Client: The target is a DUF4440 domain-containing protein from Actinomycetes: MKDAWDRGDATAYAECFSPDAVYVIFVGTTYIGRRDITECHEALFAKFAKGTTMFLTVLDMRFHGPDTATVLTSGDAAKRAPRPGRGKVQTYTFHRGTDGWTCVSFQNTKRNVLMERTSFLFDRRFRPILQRAI

The starting antibody Fv is: VH: EVQLVQSGAEVKKPGSSVKVSCKASGYTFNIAALSWVRQAPGQGLEWMGVILAILGYTNYAQKFQGRVTITADESTSTAYMELSSLRSEDTAVYYCARSLDFGSWVFGYWGQGTLVTVSS VL: NFMLTQPHSVSESPGKTVTISCTRSSGSKDSRNVQWYQQRPGSAPTTVIYEANKRPSGVPDRFSGSIDSSSNSASLTISGLKTEDEADYYCQSFDYSLNIYVFGGGTKLTVL

Computed backbone of the complex, before any changes:
Amino acid sequence: MKDAWDRGDATAYAECFSPDAVYVIFVGTTYIGRRDITECHEALFAKFAKGTTMFLTVLDMRFHGPDTATVLTSGDAAKRAPRPGRGKVQTYTFHRGTDGWTCVSFQNTKRNVLMERTSFLFDRRFRPILQRAI
Amino acid sequence: EVQLVQSGAEVKKPGSSVKVSCKASGYTFNIAALSWVRQAPGQGLEWMGVILAILGYTNYAQKFQGRVTITADESTSTAYMELSSLRSEDTAVYYCARSLDFGSWVFGYWGQGTLVTVSS
Amino acid sequence: NFMLTQPHSVSESPGKTVTISCTRSSGSKDSRNVQWYQQRPGSAPTTVIYEANKRPSGVPDRFSGSIDSSSNSASLTISGLKTEDEADYYCQSFDYSLNIYVFGGGTKLTVL
Repeated sequence: MKDAWDRGDATAYAECFSPDAVYVIFVGTTYIGRRDITECHEALFAKFAKGTTMFLTVLDMRFHGPDTATVLTSGDAAKRAPRPGRGKVQTYTFHRGTDGWTCVSFQNTKRNVLMERTSFLFDRRFRPILQRAI
Repeated sequence: EVQLVQSGAEVKKPGSSVKVSCKASGYTFNIAALSWVRQAPGQGLEWMGVILAILGYTNYAQKFQGRVTITADESTSTAYMELSSLRSEDTAVYYCARSLDFGSWVFGYWGQGTLVTVSS
Repeated sequence: NFMLTQPHSVSESPGKTVTISCTRSSGSKDSRNVQWYQQRPGSAPTTVIYEANKRPSGVPDRFSGSIDSSSNSASLTISGLKTEDEADYYCQSFDYSLNIYVFGGGTKLTVL
């Protein structure tokens, strides 16, 4: 997946996804299936993502039975490695079909740090347990 | 059944490199996080790095950054750990370990270990 | 970034109960991100507790785990001690700030 992004290969990138995969980018646009994923990444790699590297950090990975897995990541596509804990957060759902594992659902969310900080000031219970100070 | 089978023991000279293999079976290799952990004689466990092949993700402990490279060959279901610029303090048993199905932070399955001895 | 501190050794008689502590230097006080591994001499480690208090299949229920959020520590408790429980025990957590795995220094359990 990362290798296809780093070389700008939209077809190879889209092949990491199932034929009918749901692909949601950080602004909320939803792409369905490999053709949508391929075409939007051809456009992206031609201009806005040209020369970028996919920088990912795996935060969690879980199996839900033998044929389904979820992966939580943080990261972004950039020309240089971003600071840890900044930028976007991604969820991937992988499913094992007859031809192996592919991503069937992808969601990318851009953090709104100001809104997040503001919510934590209103009530400490909005702060995730793993982010609370001792 | 998940199984991790490692390559055999090695004797190396200071300044050389070693590449240890870990062949996985009983699960789809590229979807689970796989780590390398070492243990010097009489010492504790030390995490070296992790790979999640389906994403192309690797991460290394700061101590080994620049000396360790973890790779995967999905076609053979085999992970590799290469440690360069070997010193006598790199003498250790090297383990591969796969995450449990319920979280990437848990080592649920371990290889048998590979002794690497660095001596002049 | 945090450290996990364990006692260097503990000992107890067969049939008794032992508790091994694992103290985290900093971070969340409600963390279930604590694993325990047993390593017998000459063998690879095995998982005995994950997510603070869960046992993998095949681990006897005389092995249990707990958290004390007030002291930012976790404990492995082994009741009904058997001679085969003589081993090294390691705690481990994941550091979400650096995305690394952190081991405790290990505790040698001697069964007298």

How does it sit on the target?

Consultant: The structures and outcomes here are all computed predictions, untested by experiment. Numbering runs sequentially along each chain.

VH lies against a largely hydrophobic set of strands. In CDR-H1, I31 rests on target F63, A69, F94 and W101. In CDR-H2, I54 and L55 meet target F94 and Y92, while Y57 covers target L56 through V58. CDR-H3 forms backbone hydrogen bonds with target M61 and F63. VL reaches target T57, L130 and I134.

Client: VH F102 and G103 graze target M61 and R62, with G103 also near target D60. What happens to binding with F to W at position 102 and G to N at position 103?

Consultant: It probably deteriorates sharply, and no reliable pose emerges. The added bulk may crowd CDR-H3, or the loop may need glycine's flexibility.

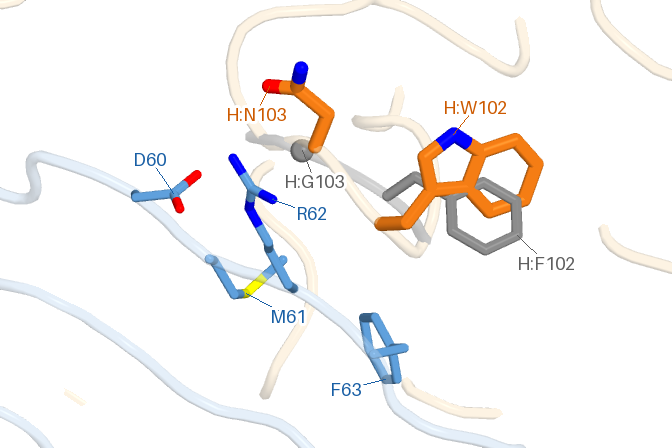
VH F to W at position 102 and G to N at position 103, with old side chains gray, new ones orange, and target D60 through F63 blue. Only one of the repeated predictions is pictured each time, with dashes for its possible hydrogen bonds; the text counts only contacts that most of the models share.

Client: VH L55 touches target Y92 and bonds to target K2, backbone to backbone, as VH D101 does to target F63. Would L to I at position 55 with D to G at position 101 be a gain or a loss?

Consultant: A large predicted loss, leaving the placement uncertain. Isoleucine branches nearer the backbone and glycine loosens a loop, so either could disturb those bonds.

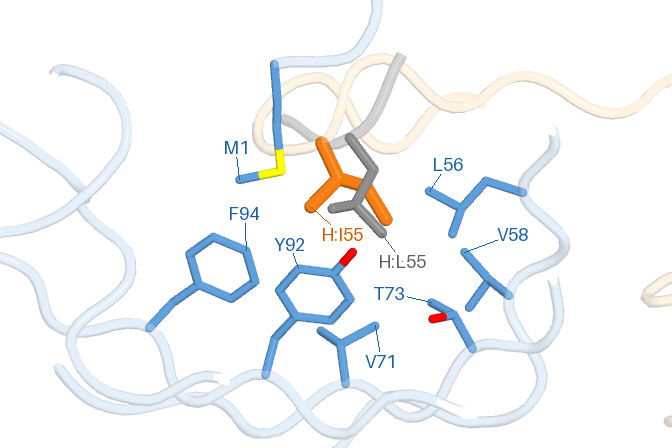
VH L to I at position 55, among target M1, V71, Y92 and F94.

Client: VH Y57 lies along target L56, T57 and V58, and VH F102 brushes target M61 and R62. Would Y to H at position 57 with F to Y at position 102 make a stronger or weaker candidate?

Consultant: Much weaker, the predictions suggest, with no trustworthy pose. The smaller, more polar histidine may cover that strand poorly, though either substitution could be responsible.

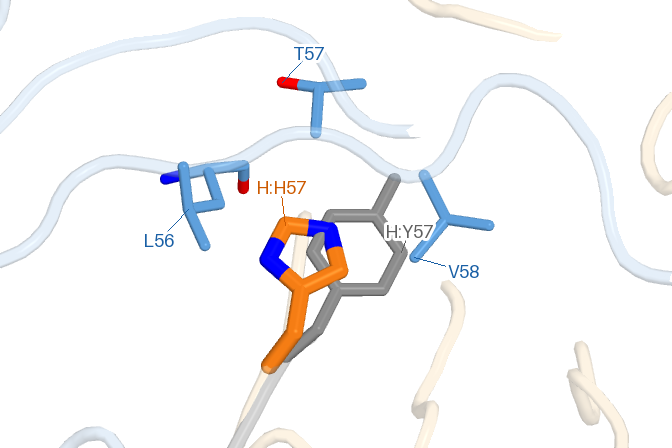
VH Y to H at position 57, beside target L56, T57 and V58.

Client: VH I31 nestles among target F63, A69, F94 and W101, and VL Y96 meets target L130. Does I to L at VH position 31 with Y to W at VL position 96 cost us anything?

Consultant: Yes, predicted binding falls steeply, and the complex cannot be placed confidently. The hydrophobic cluster may need isoleucine's shape, or tryptophan may be too large for its site.

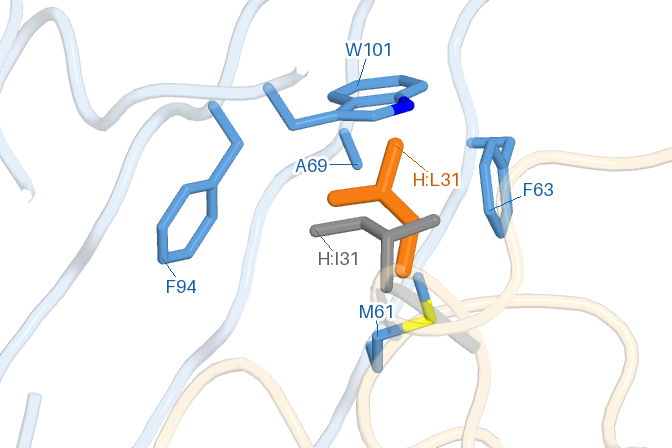
VH I to L at position 31, overlaid near target M61, F63, A69, F94 and W101.

Client: What happens with F to R at VH position 102 alone, where phenylalanine only skims target M61 and R62?

Consultant: Binding probably improves, and this variant becomes the incumbent. The arginine sits near target R62, another positive charge, so the contacts don't explain the gain.

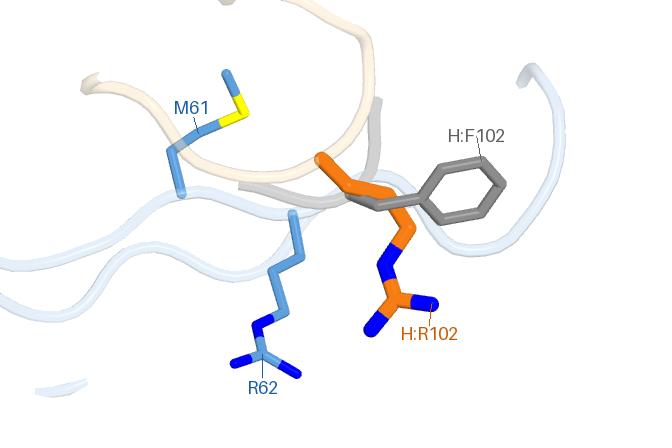
VH F to R at position 102, near target M61 and R62.

Client: In this incumbent, VH A32 and A33 scarcely reach target M61. Would A to Y at position 32 with A to L at position 33 be a gain or a loss?

Consultant: A large predicted gain, and both carry forward. VH Y32 leans on target F63, while VH L33 only grazes target M61. VH I31 and L52 gain contact with that methionine, VH T28 moves from target F63 to W101, and VH Y27 loses target R96 and W101. The larger side chains plausibly settle the loops against the hydrophobic surface, but their contributions cannot be separated.

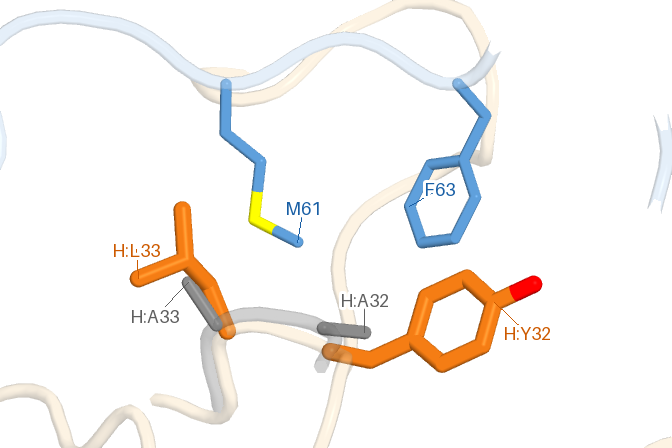
VH A to Y at position 32 and A to L at position 33, by target M61 and F63.

Client: VH T28 hydrogen-bonds to target R96 and rests on target W101, while VL K29 brushes target L130, R132 and A133. Would T to S at VH position 28 with K to I at VL position 29 be stronger or weaker?

Consultant: Stronger, by prediction, making it the incumbent. VH S28 keeps those contacts and adds a hydrogen bond to target W101. VL I29 has no lasting contact, VL D30 leaves target L130, and VL R32 approaches the like-charged target R62. The extra bond may explain the gain, although the serine is not assessed alone.

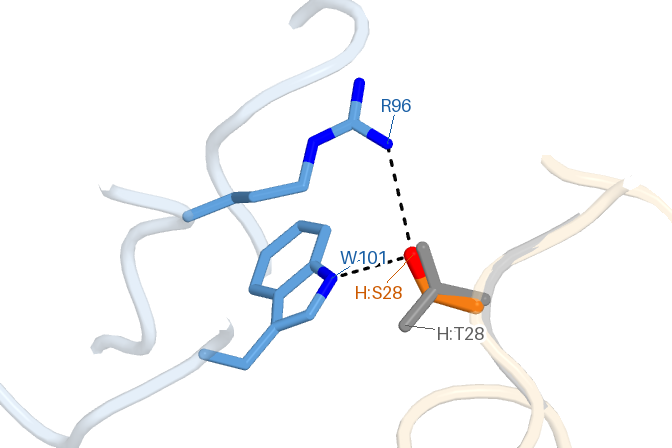
VH T to S at position 28, beside target R96 and W101.

Client: VH Y57 still covers target L56, T57 and V58. Does Y to F at position 57 cost us anything?

Consultant: Yes, a great deal of predicted binding. Phenylalanine holds no steady contact with the target. Only the hydroxyl is missing, so it may help orient the ring, though no specific hydrogen bond accounts for that.

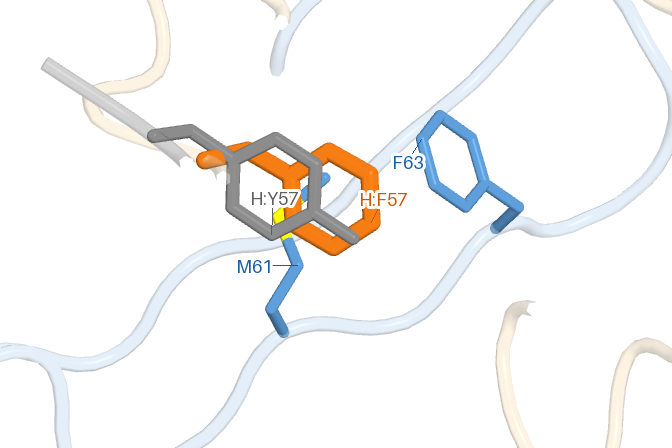
VH Y to F at position 57, in an overlay showing target M61 and F63.

Client: VH I54 touches target F94 and W101. VH L55 touches target M1, Y92 and F94 and bonds to the backbone of target K2. What happens with I to V at position 54 and L to D at position 55?

Consultant: Binding probably deteriorates badly, with no dependable pose. Valine offers less hydrophobic surface, and aspartate brings a charge that is costly to bury, so both may contribute.

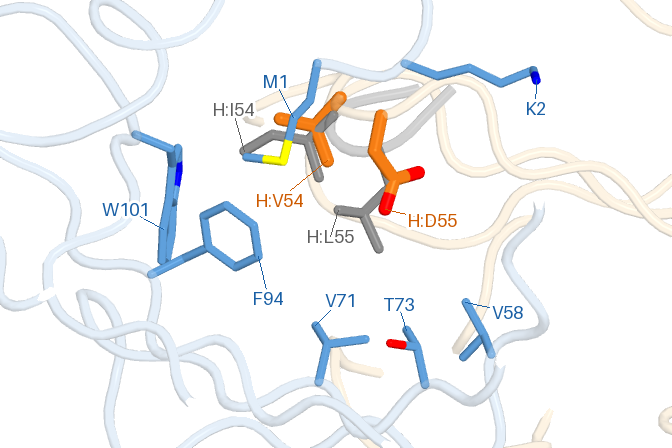
VH I to V at position 54 and L to D at position 55, overlaid near target M1, K2, F94 and W101.

Client: VH Y32 and D101 both lie against target F63. Would Y to L at position 32 with D to V at position 101 be a gain or a loss?

Consultant: A heavy loss is expected. VH L32 makes no stable contact, and VH V101 merely skims target M61, R62 and F63. Poorer packing around that phenylalanine is a likely cause.

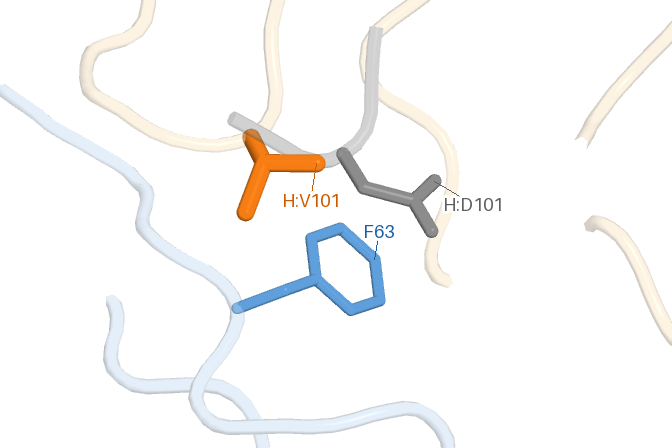
VH D to V at position 101, near target F63.

Client: VH N30 grazes target W101, and VH Y57 spans target L56 through V58. Would N to S at position 30 with Y to F at position 57 be stronger or weaker?

Consultant: Far weaker, as modelled. The antibody takes a different pose, with VH F57 on target M61 and VH S30 lacking a steady partner. The phenylalanine substitution is damaging alone, so this says little about serine.

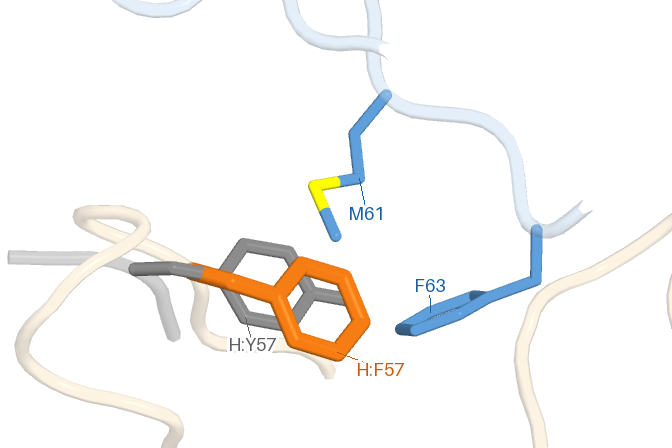
VH Y to F at position 57, superimposed with target M61 and F63 in view.

Client: VH S28 hydrogen-bonds to target R96 and W101. Does S to D at position 28 cost us anything, together with Y to W at VH position 57, over target L56 through V58?

Consultant: Yes, predicted binding drops sharply. The pose shifts, VH D28 has no consistent contact, and VH W57 retains only target V58. VL R32 also moves away from target R62. Lost hydrogen bonds and reduced strand coverage could each matter.

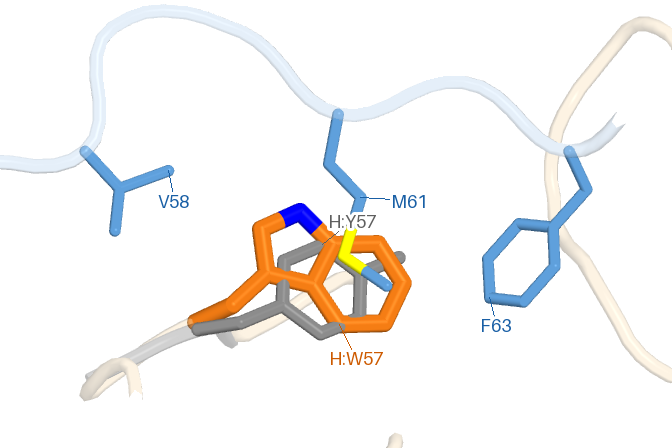
VH Y to W at position 57, in an overlay showing target V58, M61 and F63.

Client: In the incumbent, VL R32 sits near target R62. What happens with R to K at position 32?

Consultant: Binding probably stays level, so the incumbent remains. Lysine has no persistent target contact, which suggests that the close pairing of positive charges matters little.

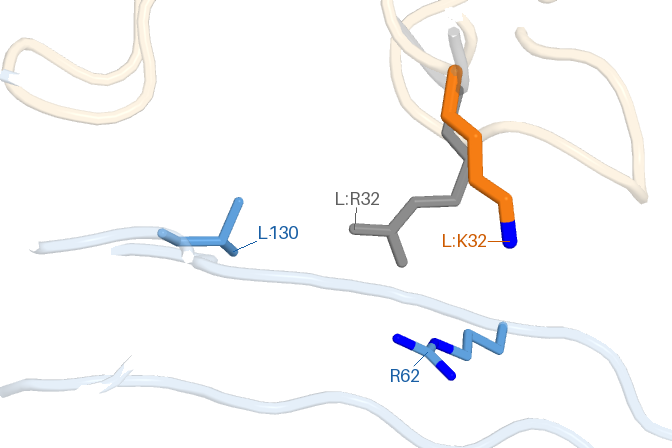
VL R to K at position 32, with target R62 and L130.

Client: VH D101 rests against target F63. Would D to G at position 101 alone be a gain or a loss?

Consultant: Neither is predicted, and the incumbent stands. Glycine hardly reaches target F63, so the aspartate side chain seems dispensable. That casts suspicion on VH I55 in the earlier pairing, although the surrounding design differs.

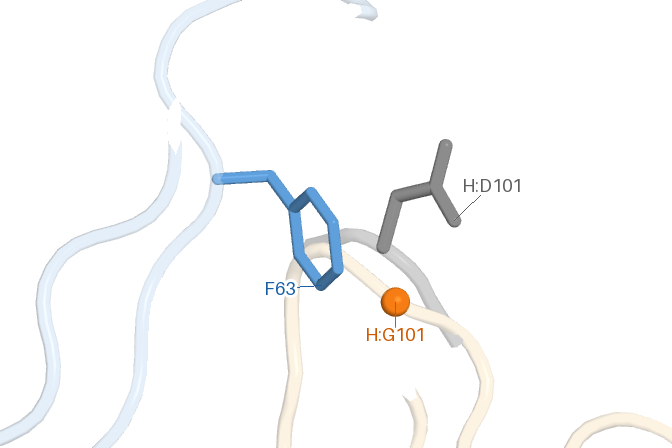
VH D to G at position 101, beside target F63.

Client: With VH D101 on target F63 and VL N99 on target T57, would D to R at VH position 101 plus N to S at VL position 99 be stronger or weaker?

Consultant: Neither; predicted binding seems equivalent, so neither substitution is kept. VH R101 contacts target F63 and hydrogen-bonds to the backbone of target G65. VL S99 bonds to the backbone of target V58, and VH W105 gains target D60. New contacts need not bring a net benefit, perhaps because polar groups must give up water to make them.

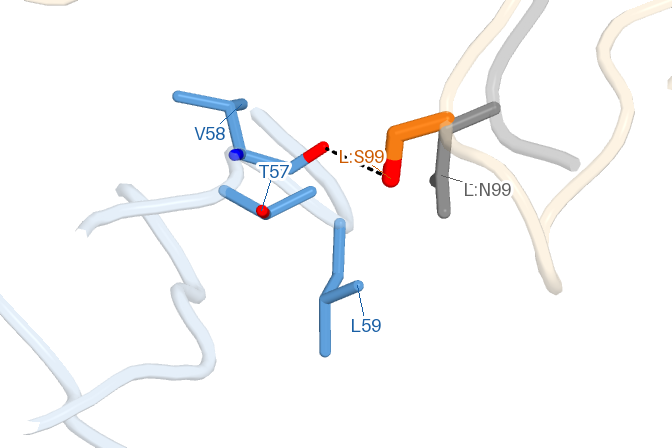
VL N to S at position 99, by target T57, V58 and L59.

Client: Which design ranks highest overall?

Consultant: The incumbent, with VH S28, Y32, L33 and R102 and VL I29, is predicted to be far better than the start: VH: EVQLVQSGAEVKKPGSSVKVSCKASGYSFNIYLLSWVRQAPGQGLEWMGVILAILGYTNYAQKFQGRVTITADESTSTAYMELSSLRSEDTAVYYCARSLDRGSWVFGYWGQGTLVTVSS VL: NFMLTQPHSVSESPGKTVTISCTRSSGSIDSRNVQWYQQRPGSAPTTVIYEANKRPSGVPDRFSGSIDSSSNSASLTISGLKTEDEADYYCQSFDYSLNIYVFGGGTKLTVL

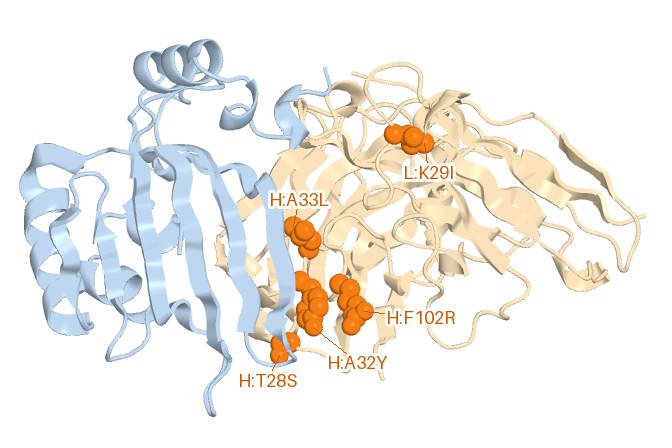
The final complex, with the target pale blue, the binder pale orange, and side chains that differ from the start as orange spheres.

Client: What does this target want from a binder?

Consultant: The predictions favor closely fitted hydrophobic cover of target M61, F63, Y92, F94 and W101, supplied by VH I31, L52, I54 and L55. They favor an aromatic VH Y32 paired with L33, and specifically tyrosine at VH position 57 along target L56 through V58.

Small polar residues supply hydrogen bonds: VH S28 to target R96 and W101, and VH S104 to the backbone of target M61. Arginine is preferred over phenylalanine at VH position 102, for unclear reasons. VH position 101 and VL positions 32 and 99 tolerate some change.

Avoid replacing VH Y57, even with phenylalanine. On the less direct evidence of paired substitutions, also avoid reshaping VH I31, I54 or L55, removing the ring of VH Y32, placing aspartate at VH position 28 or 55, or enlarging VH positions 102 and 103 together.